# Reading the interface between a minibinder and an HxlR-type protein

The starting design was a helical minibinder of 79 residues, set against an HTH hxlR-type domain-containing protein from Polaribacter. All structures and binding outcomes here were predicted by computation, and none was measured.

Target: MDPNSLQTKSVKPHRSCAIAESIRVLGDKWSLLIMRDVILYKKCRFKEFKGSREKIATNILASRLKFLLEEGLLRKLDPTGTKKSTRYIATSAGLLVLPIIMEMYMFSINTVDKTALDTAQTLVREKFSVDRHLFEENRKAAYLDFVEELSELILT

Starting binder: SSVDDVRLILRALERDDPAGRLAGKLPELFDLIDELAAARRAGRRDDREVRRAFLSTARRLATTDDELEAVHFAMIFLD

The binder's helix 4 lay across target Leu40, Tyr41, Tyr105 and Val124, with acidic side chains reaching target Arg53. Helix 1 rested on target Thr119, Ala120 and Leu123, while arginines on helix 3 paired with an acidic patch around target Glu149. This design served as the first lead.

## L8A/L55E

What L8A/L55E did was boost predicted binding, and this candidate became the current lead. In helix 1, Ala8 only grazed target Thr119, where leucine had packed. In helix 3, Glu55 formed a salt bridge to target Lys42, where leucine had no steady partner. That charge pair may have helped, but neither swap was tried alone.

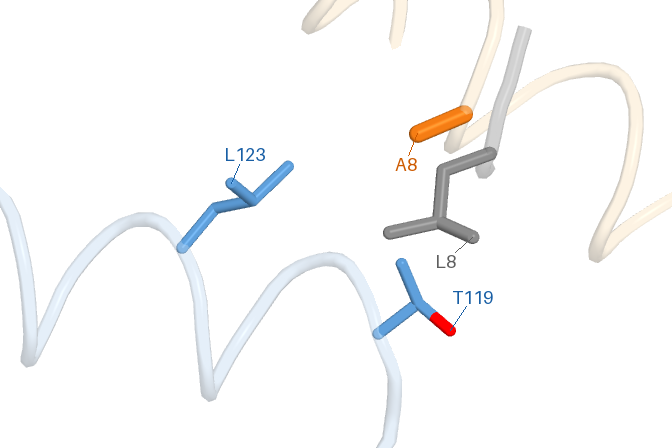
L8A beside target Thr119 and Leu123, with the old side chain gray, the new one orange and target residues blue. The close-ups each come from a single predicted structure, whose polar contacts are dashed; the discussion ignores those that don't recur across predictions.

## E69Y/L78W

The E69Y/L78W variant was predicted to be a far weaker binder than the current lead. In helix 4, Tyr69 still leaned on target Tyr41 but lost the glutamate's hydrogen bond to it and its contact with target Arg53. Trp78 found no steady partner, where leucine had brushed target Arg139 and Ala142. Losing a polar anchor was one plausible cost.

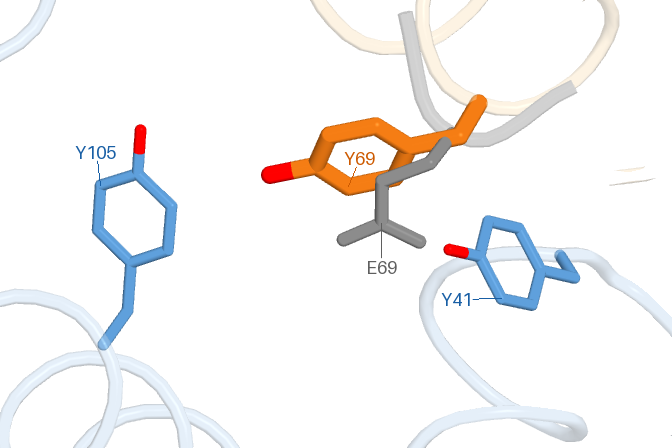
E69Y near target Tyr41 and Tyr105, with the old binder laid onto the new pose.

## H72R/I76F

With H72R/I76F, the binder was a much weaker predicted hit. Arg72 packed against target Tyr41 as histidine had. Phe76 kept isoleucine's contact with target Leu40 and the backbone hydrogen bond to target Arg139, but lost Tyr41. A flat ring may have fitted this spot less well than a compact, branched chain.

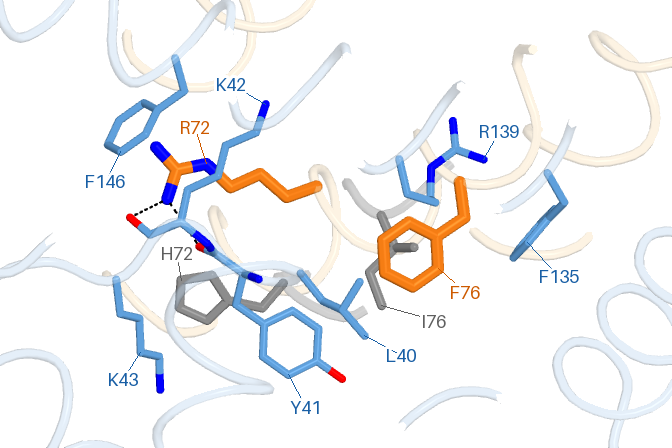
H72R/I76F among target residues including Leu40, Tyr41 and Arg139.

## R59V/I76D/F77Y

Against this target, R59V/I76D/F77Y was computed to be strongly unfavorable, and the binder could not be placed reliably. Previously, Arg59 had hydrogen-bonded to the backbone of target Tyr41, Ile76 had covered target Leu40 and Tyr41, and Phe77 had covered target Leu123, Val124 and Phe135. Burying aspartate against a greasy surface is generally expensive, though any of the swaps could have contributed.

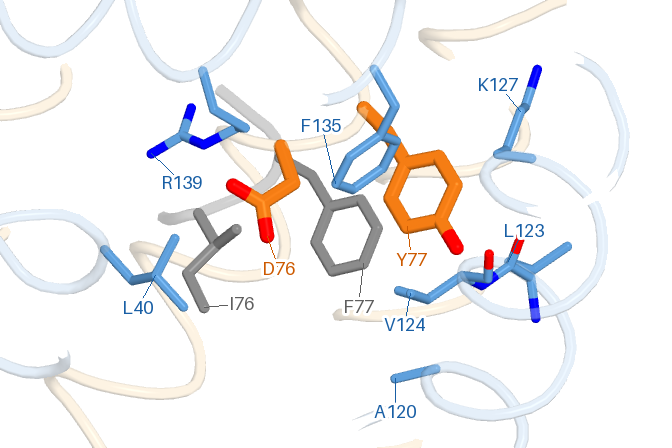
I76D/F77Y with target residues including Leu40, Leu123, Val124 and Phe135.

## R48N/E55N/D65Y

R48N/E55N/D65Y reduced predicted binding. Asn48 gave up arginine's salt bridges to target Asp145, Glu149 and Glu152, and Asn55 gave up the bridge to target Lys42. Tyr65 lost even the aspartate's glancing contacts around target Gly51. The missing charge pairs offered a likely explanation.

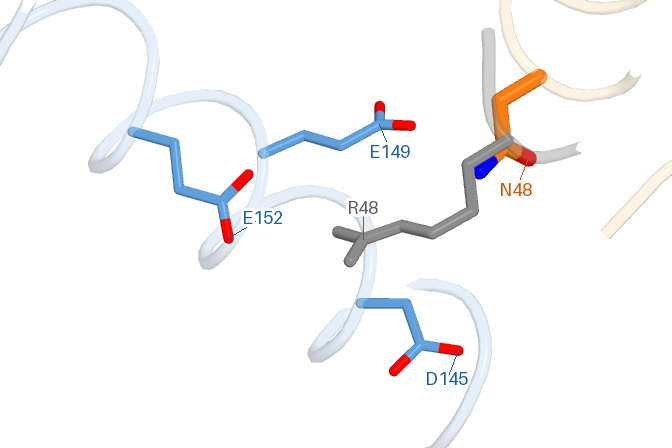
R48N beside target Asp145, Glu149 and Glu152.

## I9V/R51V

The I9V/R51V variant was modelled as a weaker binder than the current lead. The shorter Val9 scarcely reached target Ala120 and Leu123, on which isoleucine had packed. Val51 lost arginine's salt bridges to target Asp145 and Glu149, and the binder shifted on the target.

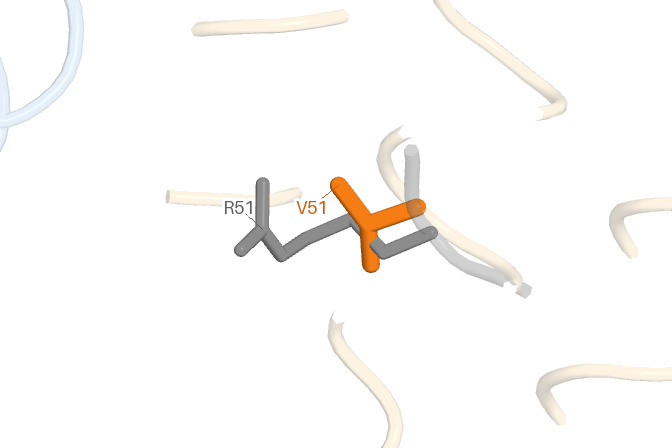
R51V, with the old binder laid onto the new pose and no target residue near enough to draw.

## L68Y

L68Y gave a predicted hit comparable to the current lead and was not kept. In helix 4, leucine had just skimmed target Gly51, whereas tyrosine packed on target Lys43. Helix 3 meanwhile traded some salt bridges for others, so the new contact brought no evident net gain.

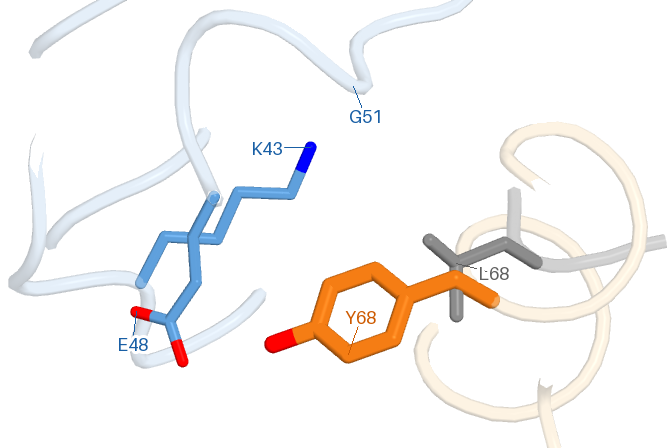
L68Y near target Lys43, Glu48 and Gly51.

## R51I

R51I was unfavorable for predicted binding. Isoleucine could not replace the salt bridges to target Asp145 and Glu149. As with I9V/R51V, the pose moved and binder Arg48 lost target Glu149. This single swap suggested that Arg51 helped seat helix 3 in this lead, despite lying near the like-charged target Lys42.

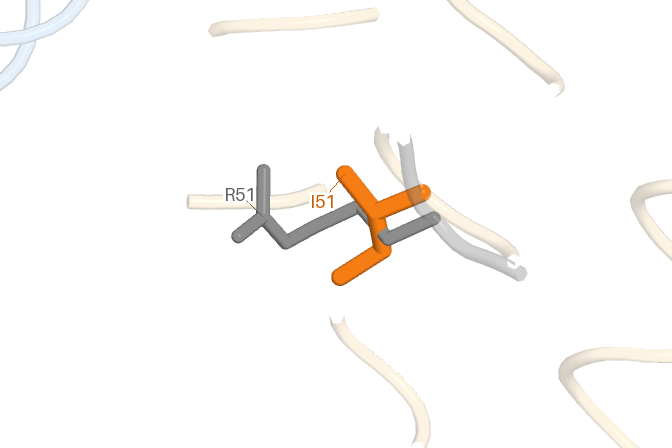
R51I, with the old binder laid onto the new pose and no target residue within drawing range.

## F73W/F77L

F73W/F77L boosted predicted binding and became the current lead. Phe73 had touched target Tyr105 and Ala120, while the larger Trp73 spanned target Leu40, Met102, Tyr105 and Val124. Leu77 kept target Leu123 and Val124 but released Phe135. The pair plausibly filled the hydrophobic surface better, even though binder Arg51 lost its salt bridges.

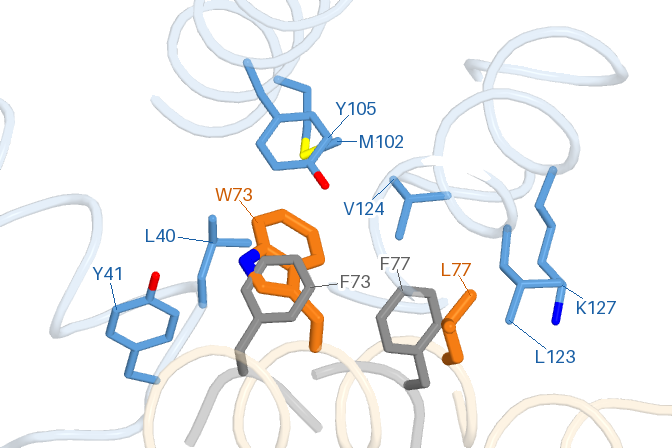
F73W/F77L among target residues including Leu40, Met102, Tyr105, Leu123 and Val124.

## I9F/D65K

The I9F/D65K variant was expected to bind far more weakly than the current lead. Phe9 kept target Ala120 but exchanged Leu123 for Thr119. Lys65 hydrogen-bonded to the backbone of target Gly51 and Ser52, yet placed a positive charge against target Arg53, where aspartate had been. Repulsion was a possible cause, as was loosened packing, since binder Trp73 lost target Leu40 and binder Leu77 lost target Val124.

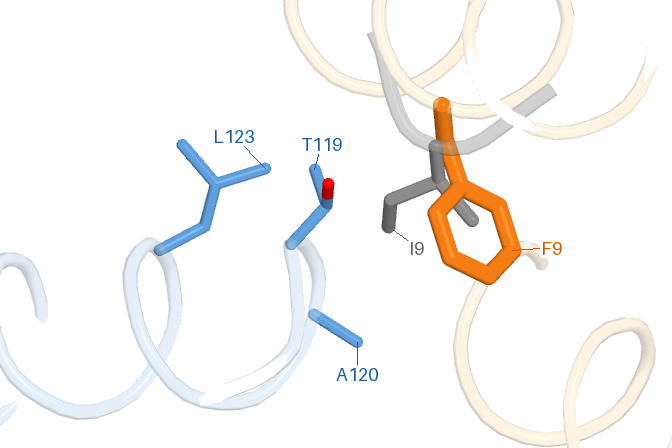
I9F beside target Thr119, Ala120 and Leu123.

## R48I/R51G

With R48I/R51G, the predicted hit was about as good as the current lead, which stayed in place. Arg48 had by now only brushed target Asp145 and Glu149, and Ile48 still brushed Glu149. Gly51 had no steady contact, where arginine had merely sat near target Lys42. These arginines apparently mattered only while they held salt bridges.

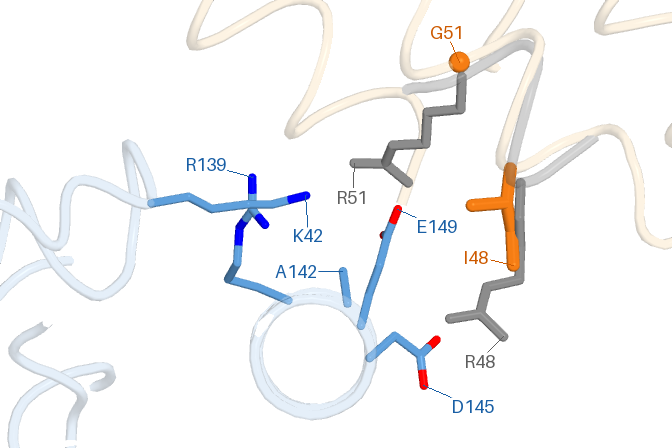
R48I/R51G with target residues including Lys42, Asp145 and Glu149.

## D5F/E69Q

D5F/E69Q was strongly unfavorable in the prediction. Phe5 added target Thr119 to the aspartate's contact with Leu123. Gln69 hydrogen-bonded to target Arg53 instead of Tyr41, against which it now only packed. The pose shifted, pulling binder Ile9 off target Ala120 and Leu123. As with E69Y, the bond to Tyr41 disappeared, although neither swap at this position was isolated.

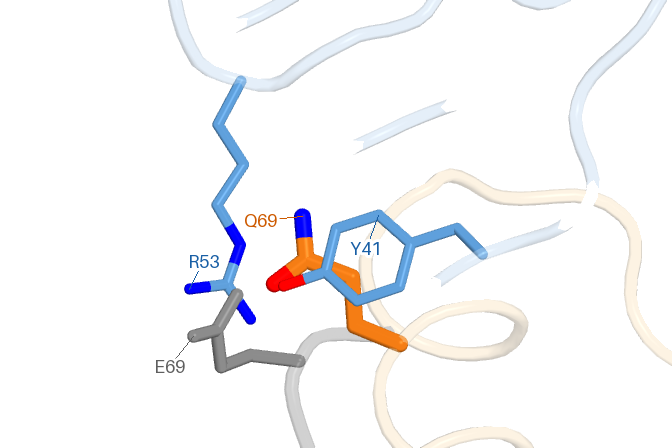
E69Q with target Tyr41 and Arg53.

## D65Y/W73M

D65Y/W73M sharply reduced predicted binding. Tyr65 lost the aspartate's contact with target Arg53. Met73 kept target Tyr105 and Val124 and reached Ala120, but left Leu40 and Met102. A slim, flexible chain probably covered this surface less well than tryptophan, though the loss at position 65 may have shared the blame.

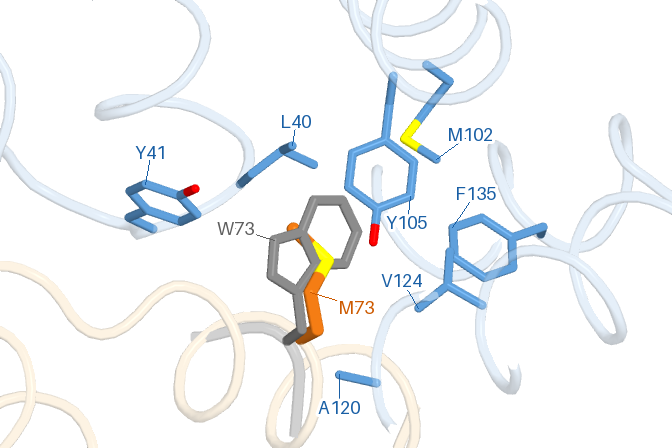
W73M among target residues including Leu40, Met102, Tyr105 and Val124.

## A8Q/H72F

The A8Q/H72F variant was predicted to bind much like the current lead and was set aside. Gln8 packed on target Leu123, which alanine had hardly reached. Phe72 preserved histidine's contact with target Tyr41 and added Lys43. Either ring seemed acceptable here.

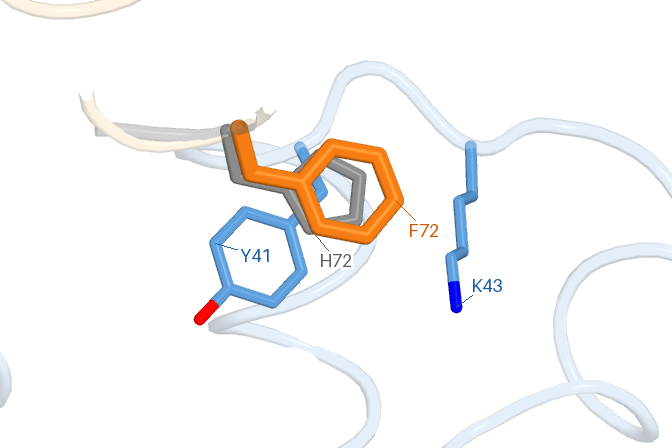
H72F beside target Tyr41 and Lys43.

## A12E

A12E gave a stronger predicted hit and became the current lead. Alanine in helix 1 had only grazed target Thr119. Glutamate packed against that residue and hydrogen-bonded to both its side chain and its backbone. These bonds apparently outweighed the nearby negative charge of target Asp118.

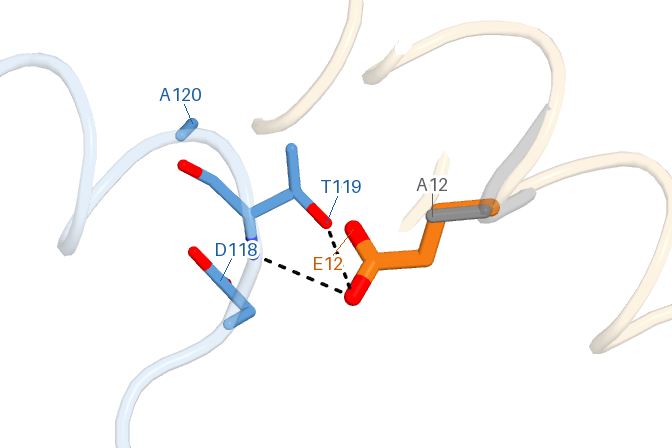
A12E with target Asp118, Thr119 and Ala120.

## A39V/R44P/L68K

A39V/R44P/L68K was computed to be favorable and was carried forward as the current lead. Position 39 in helix 2, position 44 in a loop and position 68 in helix 4 had no steady target contact before or after, and binder Ile9 lost target Leu123. The contacts did not explain the gain.

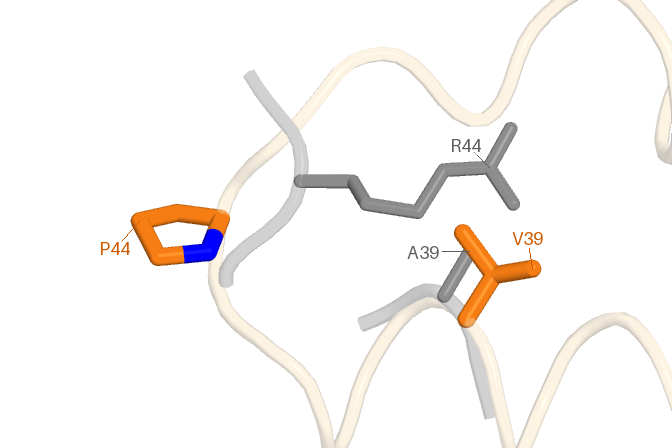
A39V/R44P, with no target residue close enough to show.

## E12N

E12N reduced predicted binding, so Glu12 stayed. Asparagine retained a hydrogen bond to target Thr119 but lost the backbone bond and the packing. Like alanine, it was probably too short to engage that residue fully.

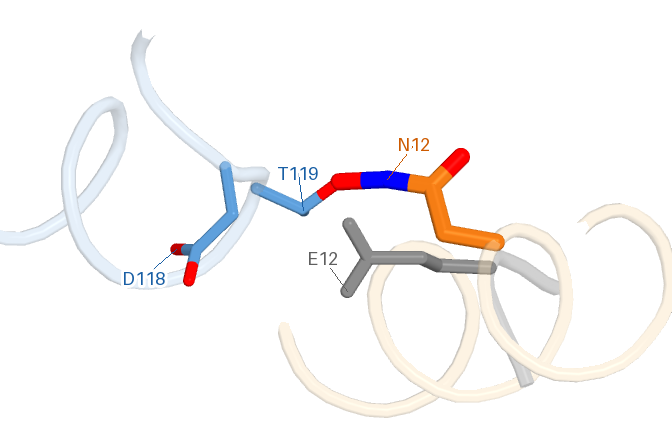
E12N beside target Asp118 and Thr119.

## What this target wants from a binder

The best design carried L8A/A12E/A39V/R44P/L55E/L68K/F73W/F77L. It had a confidently modelled interface and far better predicted binding than the start.

Final binder: SSVDDVRAILRELERDDPAGRLAGKLPELFDLIDELAAVRRAGPRDDREVRRAFESTARRLATTDDEKEAVHWAMILLD

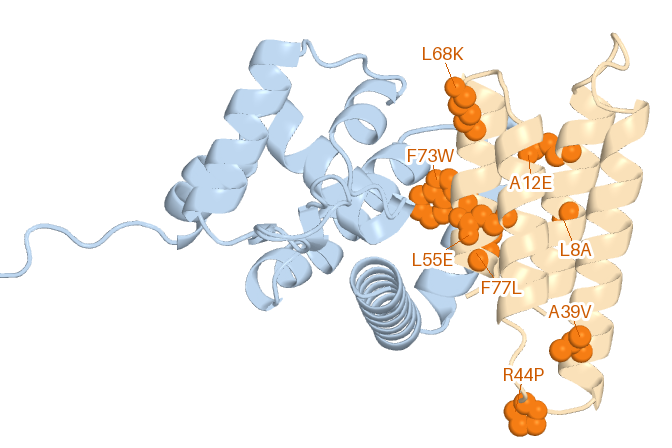
The final complex, with the target pale blue, the binder pale orange and side chains that differ from the start as orange spheres.

The predictions favored a hydrophobic center on binder helix 4: broad Trp73 against target Leu40, Tyr105 and Val124, branched Ile76 against target Leu40 and Tyr41, and Leu77 against target Leu123. A ring at position 72 suited target Tyr41. On helix 1, they favored Ile9 on target Ala120 and, most clearly, Glu12, long enough to grip target Thr119.

Polar contacts surrounded that center. Binder Glu69 hydrogen-bonded to target Tyr41, and binder Asp65 and Asp66 met target Arg53. Binder Asp5, Arg52 and Asp79 paired with target Lys127, Glu149 and Lys42, respectively.

The predictions argued against shortening Glu12 or removing arginines that still held salt bridges. They also disfavored candidates that replaced the acids at 65 or 69, put aspartate or phenylalanine at 76, or slimmed Trp73, although those swaps always came with others and their separate costs remained uncertain.